# Designing a nanobody against a phage protein

Target, a phage protein: MALTKINVEIFVEMYDCECCGAYDTVSVTDDKGNDWYYDGHFGGTNCPFPIKTYSIRETKKNARKWYRENGFDAKISVSDKRM

Starting nanobody, numbered sequentially along the chain: QVQLQESGGGLVQAGGSLRLSCATSTHLSSDEAMAWFRQAPGKEREFVAVLDIGDGSTDYANSVKNRFTISRDNAKNTVYLQMNSLKPEDTAVYYCAAEVYVYDGGTVEYDWNWGQGTQVTVSS

All structures and binding outcomes here are computed by a model, and none is measured.

## Round 1: E109T

What does E109T, in the binder's CDR3, do to the starting design?

Prediction: It is predicted to bind better and becomes the incumbent. E109 forms a salt bridge with target K75. Threonine gives that up, but rests against K75 and hydrogen-bonds to S77 on the same target strand. Its short, branched side chain favors strand conformations, which may suit this stretch of CDR3.

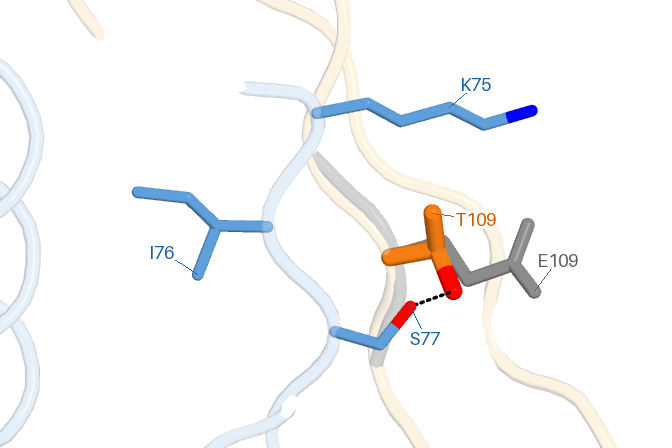
E109T beside target K75, I76 and S77, with the old side chain gray, the new one orange and the target's residues blue. The close-ups each come from a single predicted structure, whose polar contacts are dashed; the text counts only contacts that most of the models share.

## Round 2: D59Q and V108L

How does the binder fare with D59Q in CDR2 and V108L in CDR3?

Prediction: Predicted binding is greatly reduced, and both substitutions are dropped. The model cannot place the variant reliably. In the incumbent, D59 forms salt bridges with target K65 and R68, while V108 pairs its backbone with target V78. Leucine can offer the same backbone bonding, so the lost charge is the likelier cause, though the pair does not isolate it.

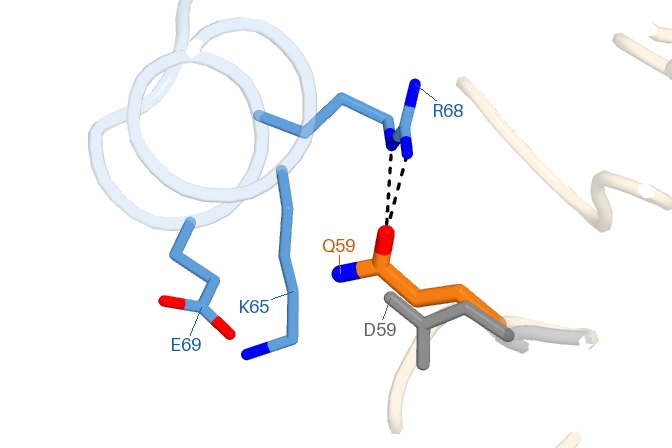
D59Q with target K65, R68 and E69.

## Round 3: G54Y and D59Q

What if D59Q is paired with G54Y, also in CDR2?

Prediction: The variant is predicted to bind worse, so the incumbent stays. Y54 lies against target R57, which glycine only grazes. Q59 contacts and hydrogen-bonds to target R68, but both salt bridges are gone. In the framework, F47 gains target L3 and E44 loses target A2. The new contacts apparently do not repay the lost charge pairing.

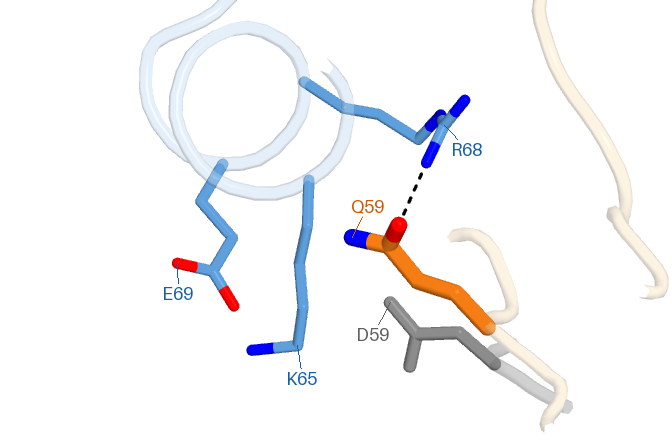
D59Q shown against target K65, R68 and E69.

## Round 4: D31W

What follows from D31W in CDR1?

Prediction: The calculation favors it, and it is carried forward. D31 touches target R57 and makes a backbone hydrogen bond to target K60, whereas W31 has no lasting target contact. The benefit seems indirect: binder E32 gains a salt bridge and a backbone hydrogen bond to R57, and binder D52 gains a salt bridge to target K61. These may outweigh the hydrogen bonds lost from binder E46 to target M1 and from binder W112 to target D73.

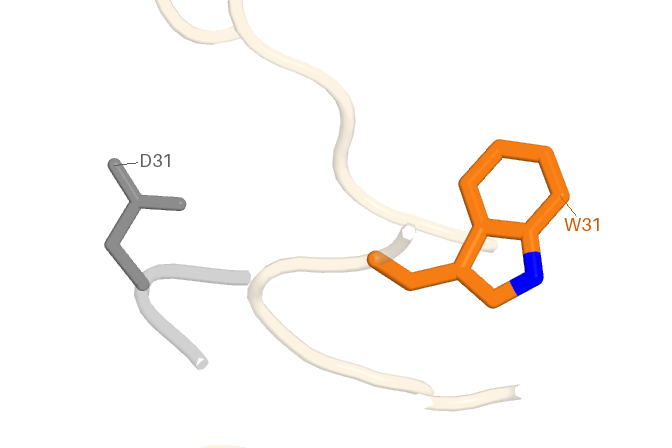
D31W, with the old binder laid onto the new pose and no target residue near enough to draw.

## Round 5: I53W and D111Q

How do I53W in CDR2 and D111Q in CDR3 compare with the incumbent?

Prediction: Predicted binding is improved, and both are kept. I53 only brushes target R57, and W53 has no stable contact. D111 forms a salt bridge with target K5 but sits near the like charge of target D73. Neutral Q111 sheds both interactions and still touches target K75.

Binder E32 gains a salt bridge to target K60 while losing its backbone bond to R57. Binder W114 reaches target L3, and binder E99 loses some packing against K60. Relief of repulsion is a plausible reason for the gain, but neither substitution can be credited alone.

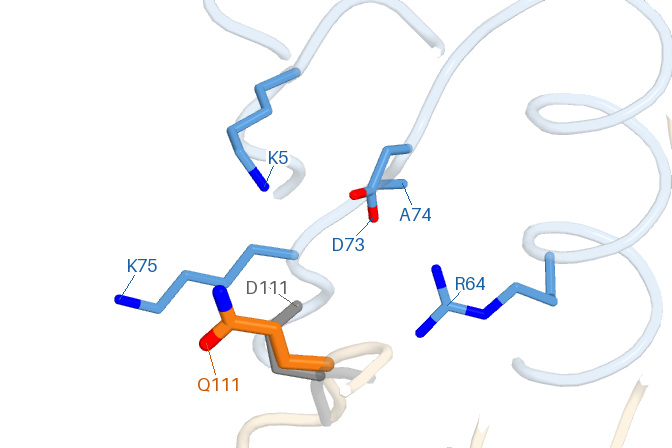
D111Q among target K5, R64, D73, A74 and K75.

## Round 6: D55Y and T107L

What is the effect of D55Y in CDR2 with T107L in CDR3?

Prediction: The pair is strongly disfavored by the calculation and is discarded. No dependable complex emerges. Tyrosine cannot reproduce D55's salt bridge to target K61. T107 lies against target S77 and hydrogen-bonds to S79, and leucine has no hydroxyl to offer these serines. Either loss, or the added bulk, could be responsible.

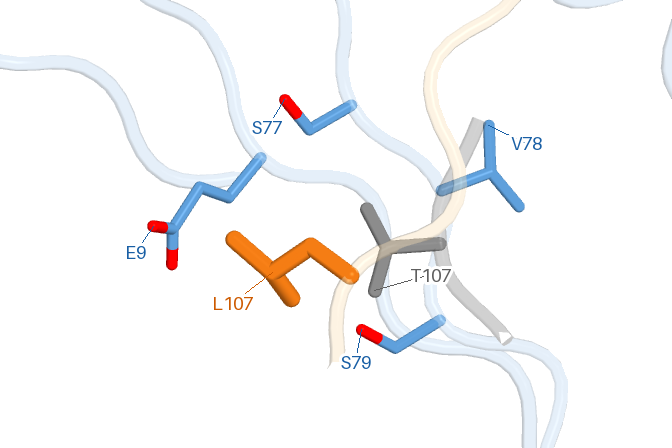
T107L near target E9, S77, V78 and S79.

## Round 7: D52E and Y110Q

What happens with D52E in CDR2 and Y110Q in CDR3?

Prediction: The variant is predicted to bind far worse, and the incumbent stands. Its placement is uncertain. D52 bridges target R57 and K61, and glutamate keeps the charge but changes its reach. Y110 nestles against target K60, I76 and V78, with hydrogen bonds through its backbone to R64 and I76. Glutamine lacks the broad ring that spans helix and strand here, although the two effects cannot be separated.

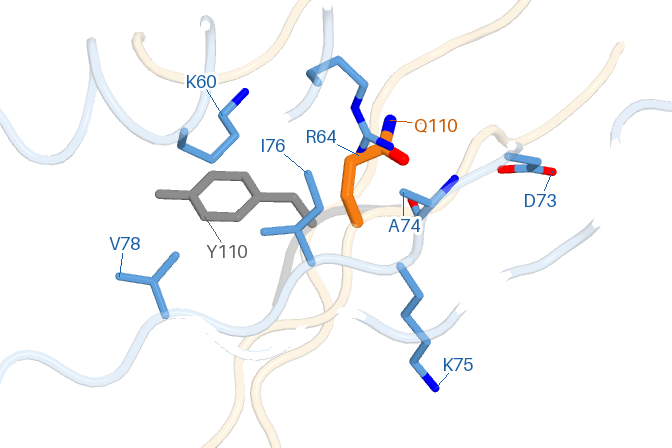
Y110Q, laid onto the earlier design's pose, with target K60, R64, D73, A74, K75, I76 and V78.

## Round 8: E99K

How does the charge reversal E99K in CDR3 turn out?

Prediction: Predicted binding falls sharply, and E99 is retained. The model finds no convincing way to dock the variant. E99 forms salt bridges with target K60 and R64, so lysine probably turns attraction to this basic helix into repulsion.

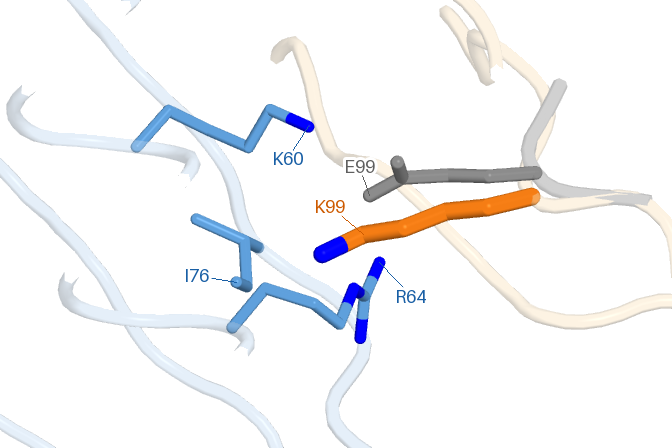
E99K, laid onto the earlier design's pose, with target K60, R64 and I76.

## Round 9: V100T and V108L

What comes of V100T together with V108L, both in CDR3?

Prediction: The pair is superior by the score and forms the new incumbent. Neither valine nor threonine at 100 holds a contact with the target, and L108 keeps the backbone hydrogen bond to target V78. The contacts do not explain the gain. Leucine is evidently tolerated here, which points further toward D59Q as the trouble in round 2.

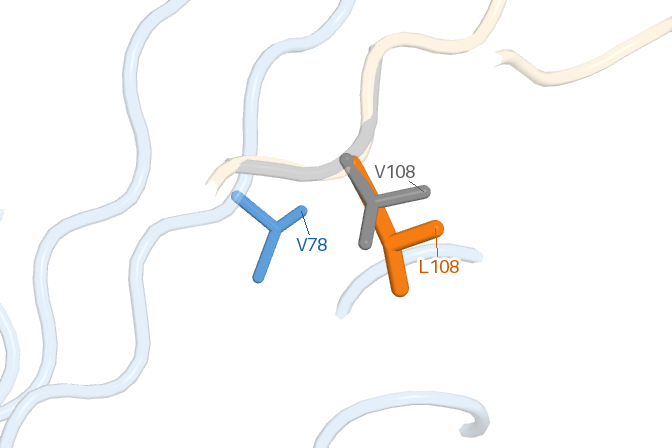
V108L next to target V78.

## Round 10: D59Q and Q111E

How does the incumbent respond to D59Q in CDR2 with Q111E in CDR3?

Prediction: It is predicted to bind much worse, and neither is kept. Q111 by now only skims target R64, A74 and K75, while E111 leans on K75 and forms a salt bridge with it. However, Q59 again trades salt bridges to target K65 and R68 for a hydrogen bond to R68, and framework Q39 loses its hold on target M1. One new salt bridge does not appear to offset these losses.

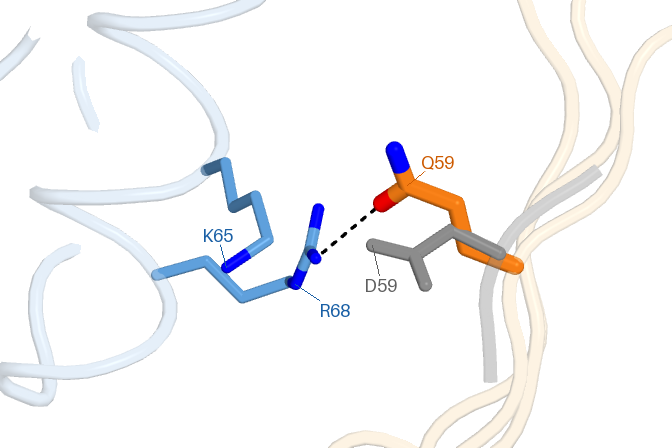
D59Q facing target K65 and R68.

## Round 11: D59Y

What does D59Y in CDR2 do on its own?

Prediction: It is far inferior by the score, so D59 stays. The variant has no trustworthy placement. Tyrosine can stack against basic side chains, but cannot form salt bridges with target K65 and R68. Together with the glutamine variants, this suggests that position 59 needs its negative charge.

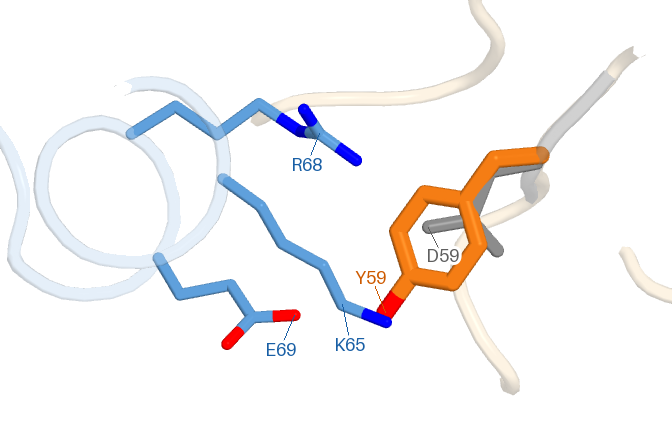
D59Y, laid onto the earlier design's pose, with target K65, R68 and E69.

## Round 12: E32W and Q111I

What is the result of E32W in CDR1 and Q111I in CDR3?

Prediction: Predicted binding drops steeply, and both are rejected. The model settles on no reliable arrangement. Tryptophan removes E32's salt bridge to target R57, while isoleucine replaces a glutamine that only lightly meets target R64, A74 and K75. The salt bridge is the more obvious loss, but I111 may contribute.

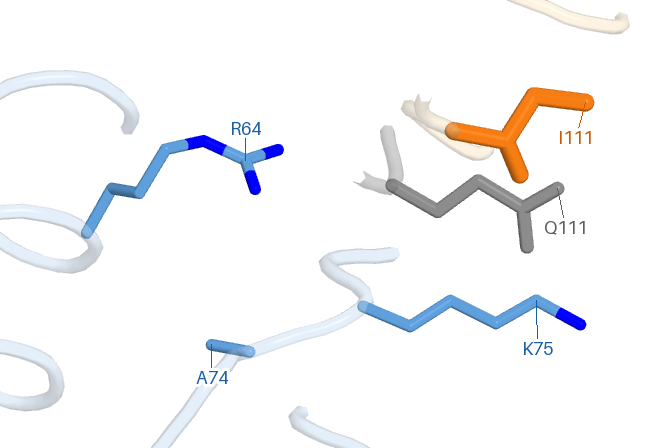
Q111I beside target R64, A74 and K75.

## Round 13: L108F and W112R

How do L108F and W112R, both in CDR3, affect binding?

Prediction: The calculation heavily disfavors them, leaving the incumbent in place. The modelled complex is unreliable. W112 lies against target R64 and D73. Arginine might pair with D73, but it removes the large ring and brings positive charge near R64. F108 could also disturb the backbone pairing with target V78, so the cause remains open.

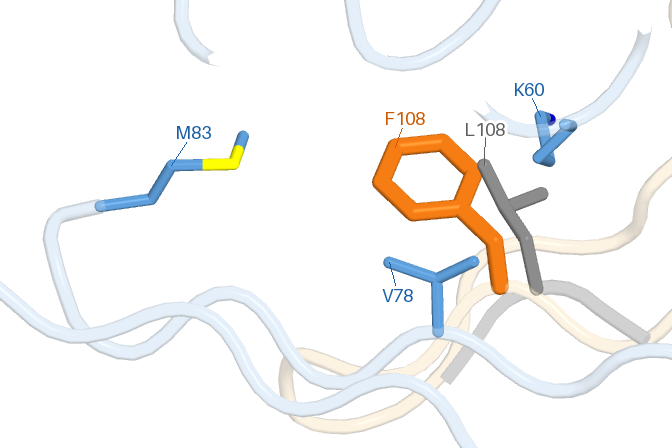
L108F near target K60, V78 and M83.

## Round 14: Y110L

What happens with Y110L alone, in CDR3?

Prediction: It is predicted to bind far worse, and Y110 is kept. No binding mode is well supported. Leucine is hydrophobic and could in principle make the same backbone bonds to target R64 and I76. The result therefore suggests that tyrosine's size and flat shape matter for its fit against target K60, I76 and V78.

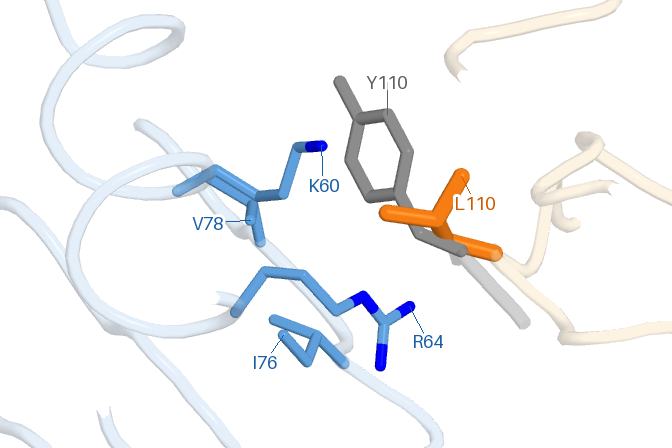
Y110L, laid onto the earlier design's pose, with target K60, R64, I76 and V78.

## Round 15: E32D and G106L

How does E32D in CDR1 fare alongside G106L in CDR3?

Prediction: Predicted binding is much reduced, and the pair is set aside. The binder adopts a different pose. D32 just grazes target K52 in place of E32's salt bridge to R57. L106 brushes target N46, whereas G106 skims target V78, S79 and D80. Aspartate may be too short, or leucine may crowd a loop that relies on glycine's flexibility.

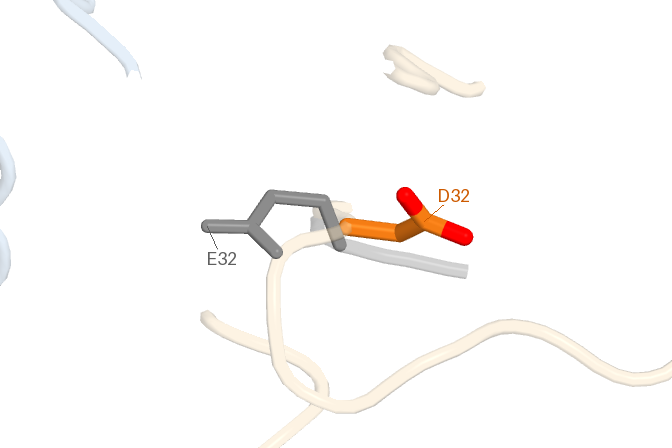
E32D, with the old binder laid onto the new pose and no target residue close enough to show.

## Round 16: L108N and Y110H

What do L108N and Y110H do together in CDR3?

Prediction: The variant is greatly inferior by the score, and the incumbent holds. It cannot be docked with any certainty. Histidine offers a smaller, more polar ring where Y110 meets target K60, I76 and V78. Asparagine favors strands less than leucine and may weaken the backbone pairing with V78. The outcome fits the other Y110 replacements, without isolating this one.

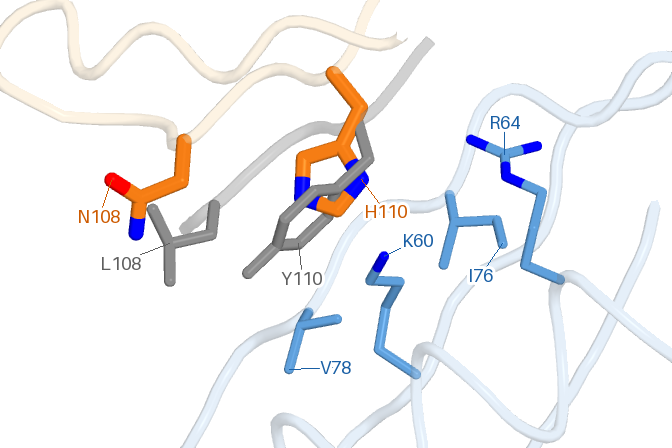
Y110H and L108N, laid onto the earlier design's pose, with target K60, R64, I76 and V78.

## Round 17: D55I and L108V

What is the effect of D55I in CDR2 with the reversion L108V in CDR3?

Prediction: Predicted binding is essentially unchanged, and the incumbent is retained. I55 loses the salt bridge to target K61 and makes no lasting contact. V108 preserves the backbone bond to target V78, and binder T109 gains packing against target S77. Unless the substitutions offset each other, D55 is dispensable, perhaps because binder D52 also pairs with K61.

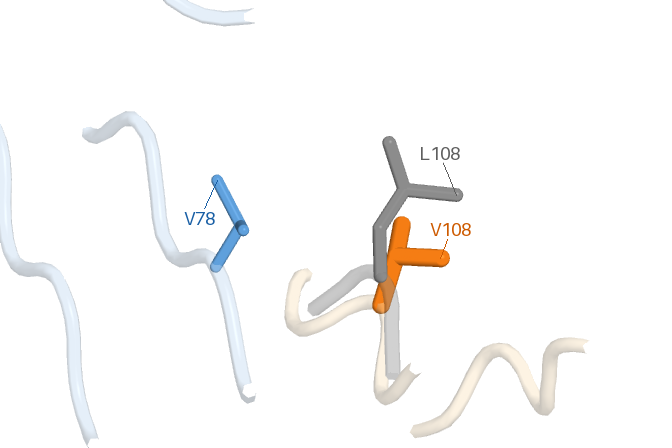
L108V next to target V78.

## The resulting design

The best design is the incumbent from round 9, carrying D31W, I53W, V100T, V108L, E109T and D111Q. It is predicted to bind far better than the start, with a confidently modelled interface.

Final sequence: QVQLQESGGGLVQAGGSLRLSCATSTHLSSWEAMAWFRQAPGKEREFVAVLDWGDGSTDYANSVKNRFTISRDNAKNTVYLQMNSLKPEDTAVYYCAAETYVYDGGTLTYQWNWGQGTQVTVSS

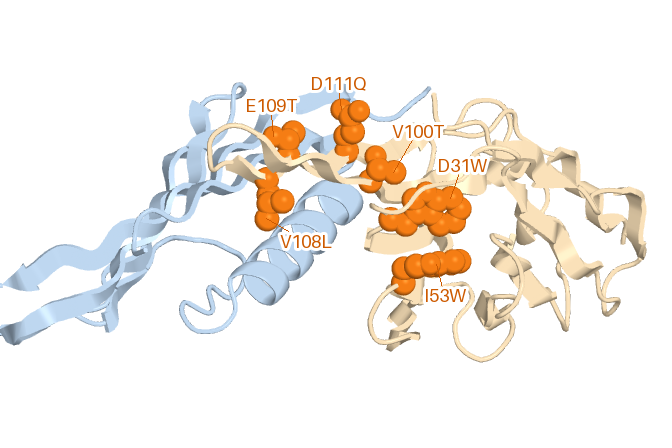
The whole final complex, with the target pale blue, the binder pale orange and the side chains that differ from the start as orange spheres.

## What this target wants from a binder

The predictions favor acidic side chains facing the target's basic helix. Binder D59 pairs with K65 and R68, and binder E99 with K60 and R64, and single substitutions support both. Binder E32 and D52 engage target R57, with D52 also reaching K61, though these two are only changed in pairs. Binder D55 appears less important.

Along the target strand from K75 to S79, the predictions favor backbone pairing with CDR3. The binder has threonine at 107 and 109 for hydrogen bonds to target S79 and S77, valine or leucine at 108, and neutral glutamine at 111. Binder Y110 spans helix and strand, and no tested replacement matches it. Binder W112 and W114 cover target D73, while framework F37, Q39, K43 and R45 hold the target's M1 to L3, and F47 meets target R68.

The calculation disfavors removing the charge at binder 59, reversing it at 99, and shrinking Y110. Paired substitutions also caution against bulk at 106, losing the hydroxyl at 107, and arginine at 112. New tryptophans at 31 and 53 are accepted, but neither holds a direct contact, so they offer no evidence that the target wants more aromatic surface.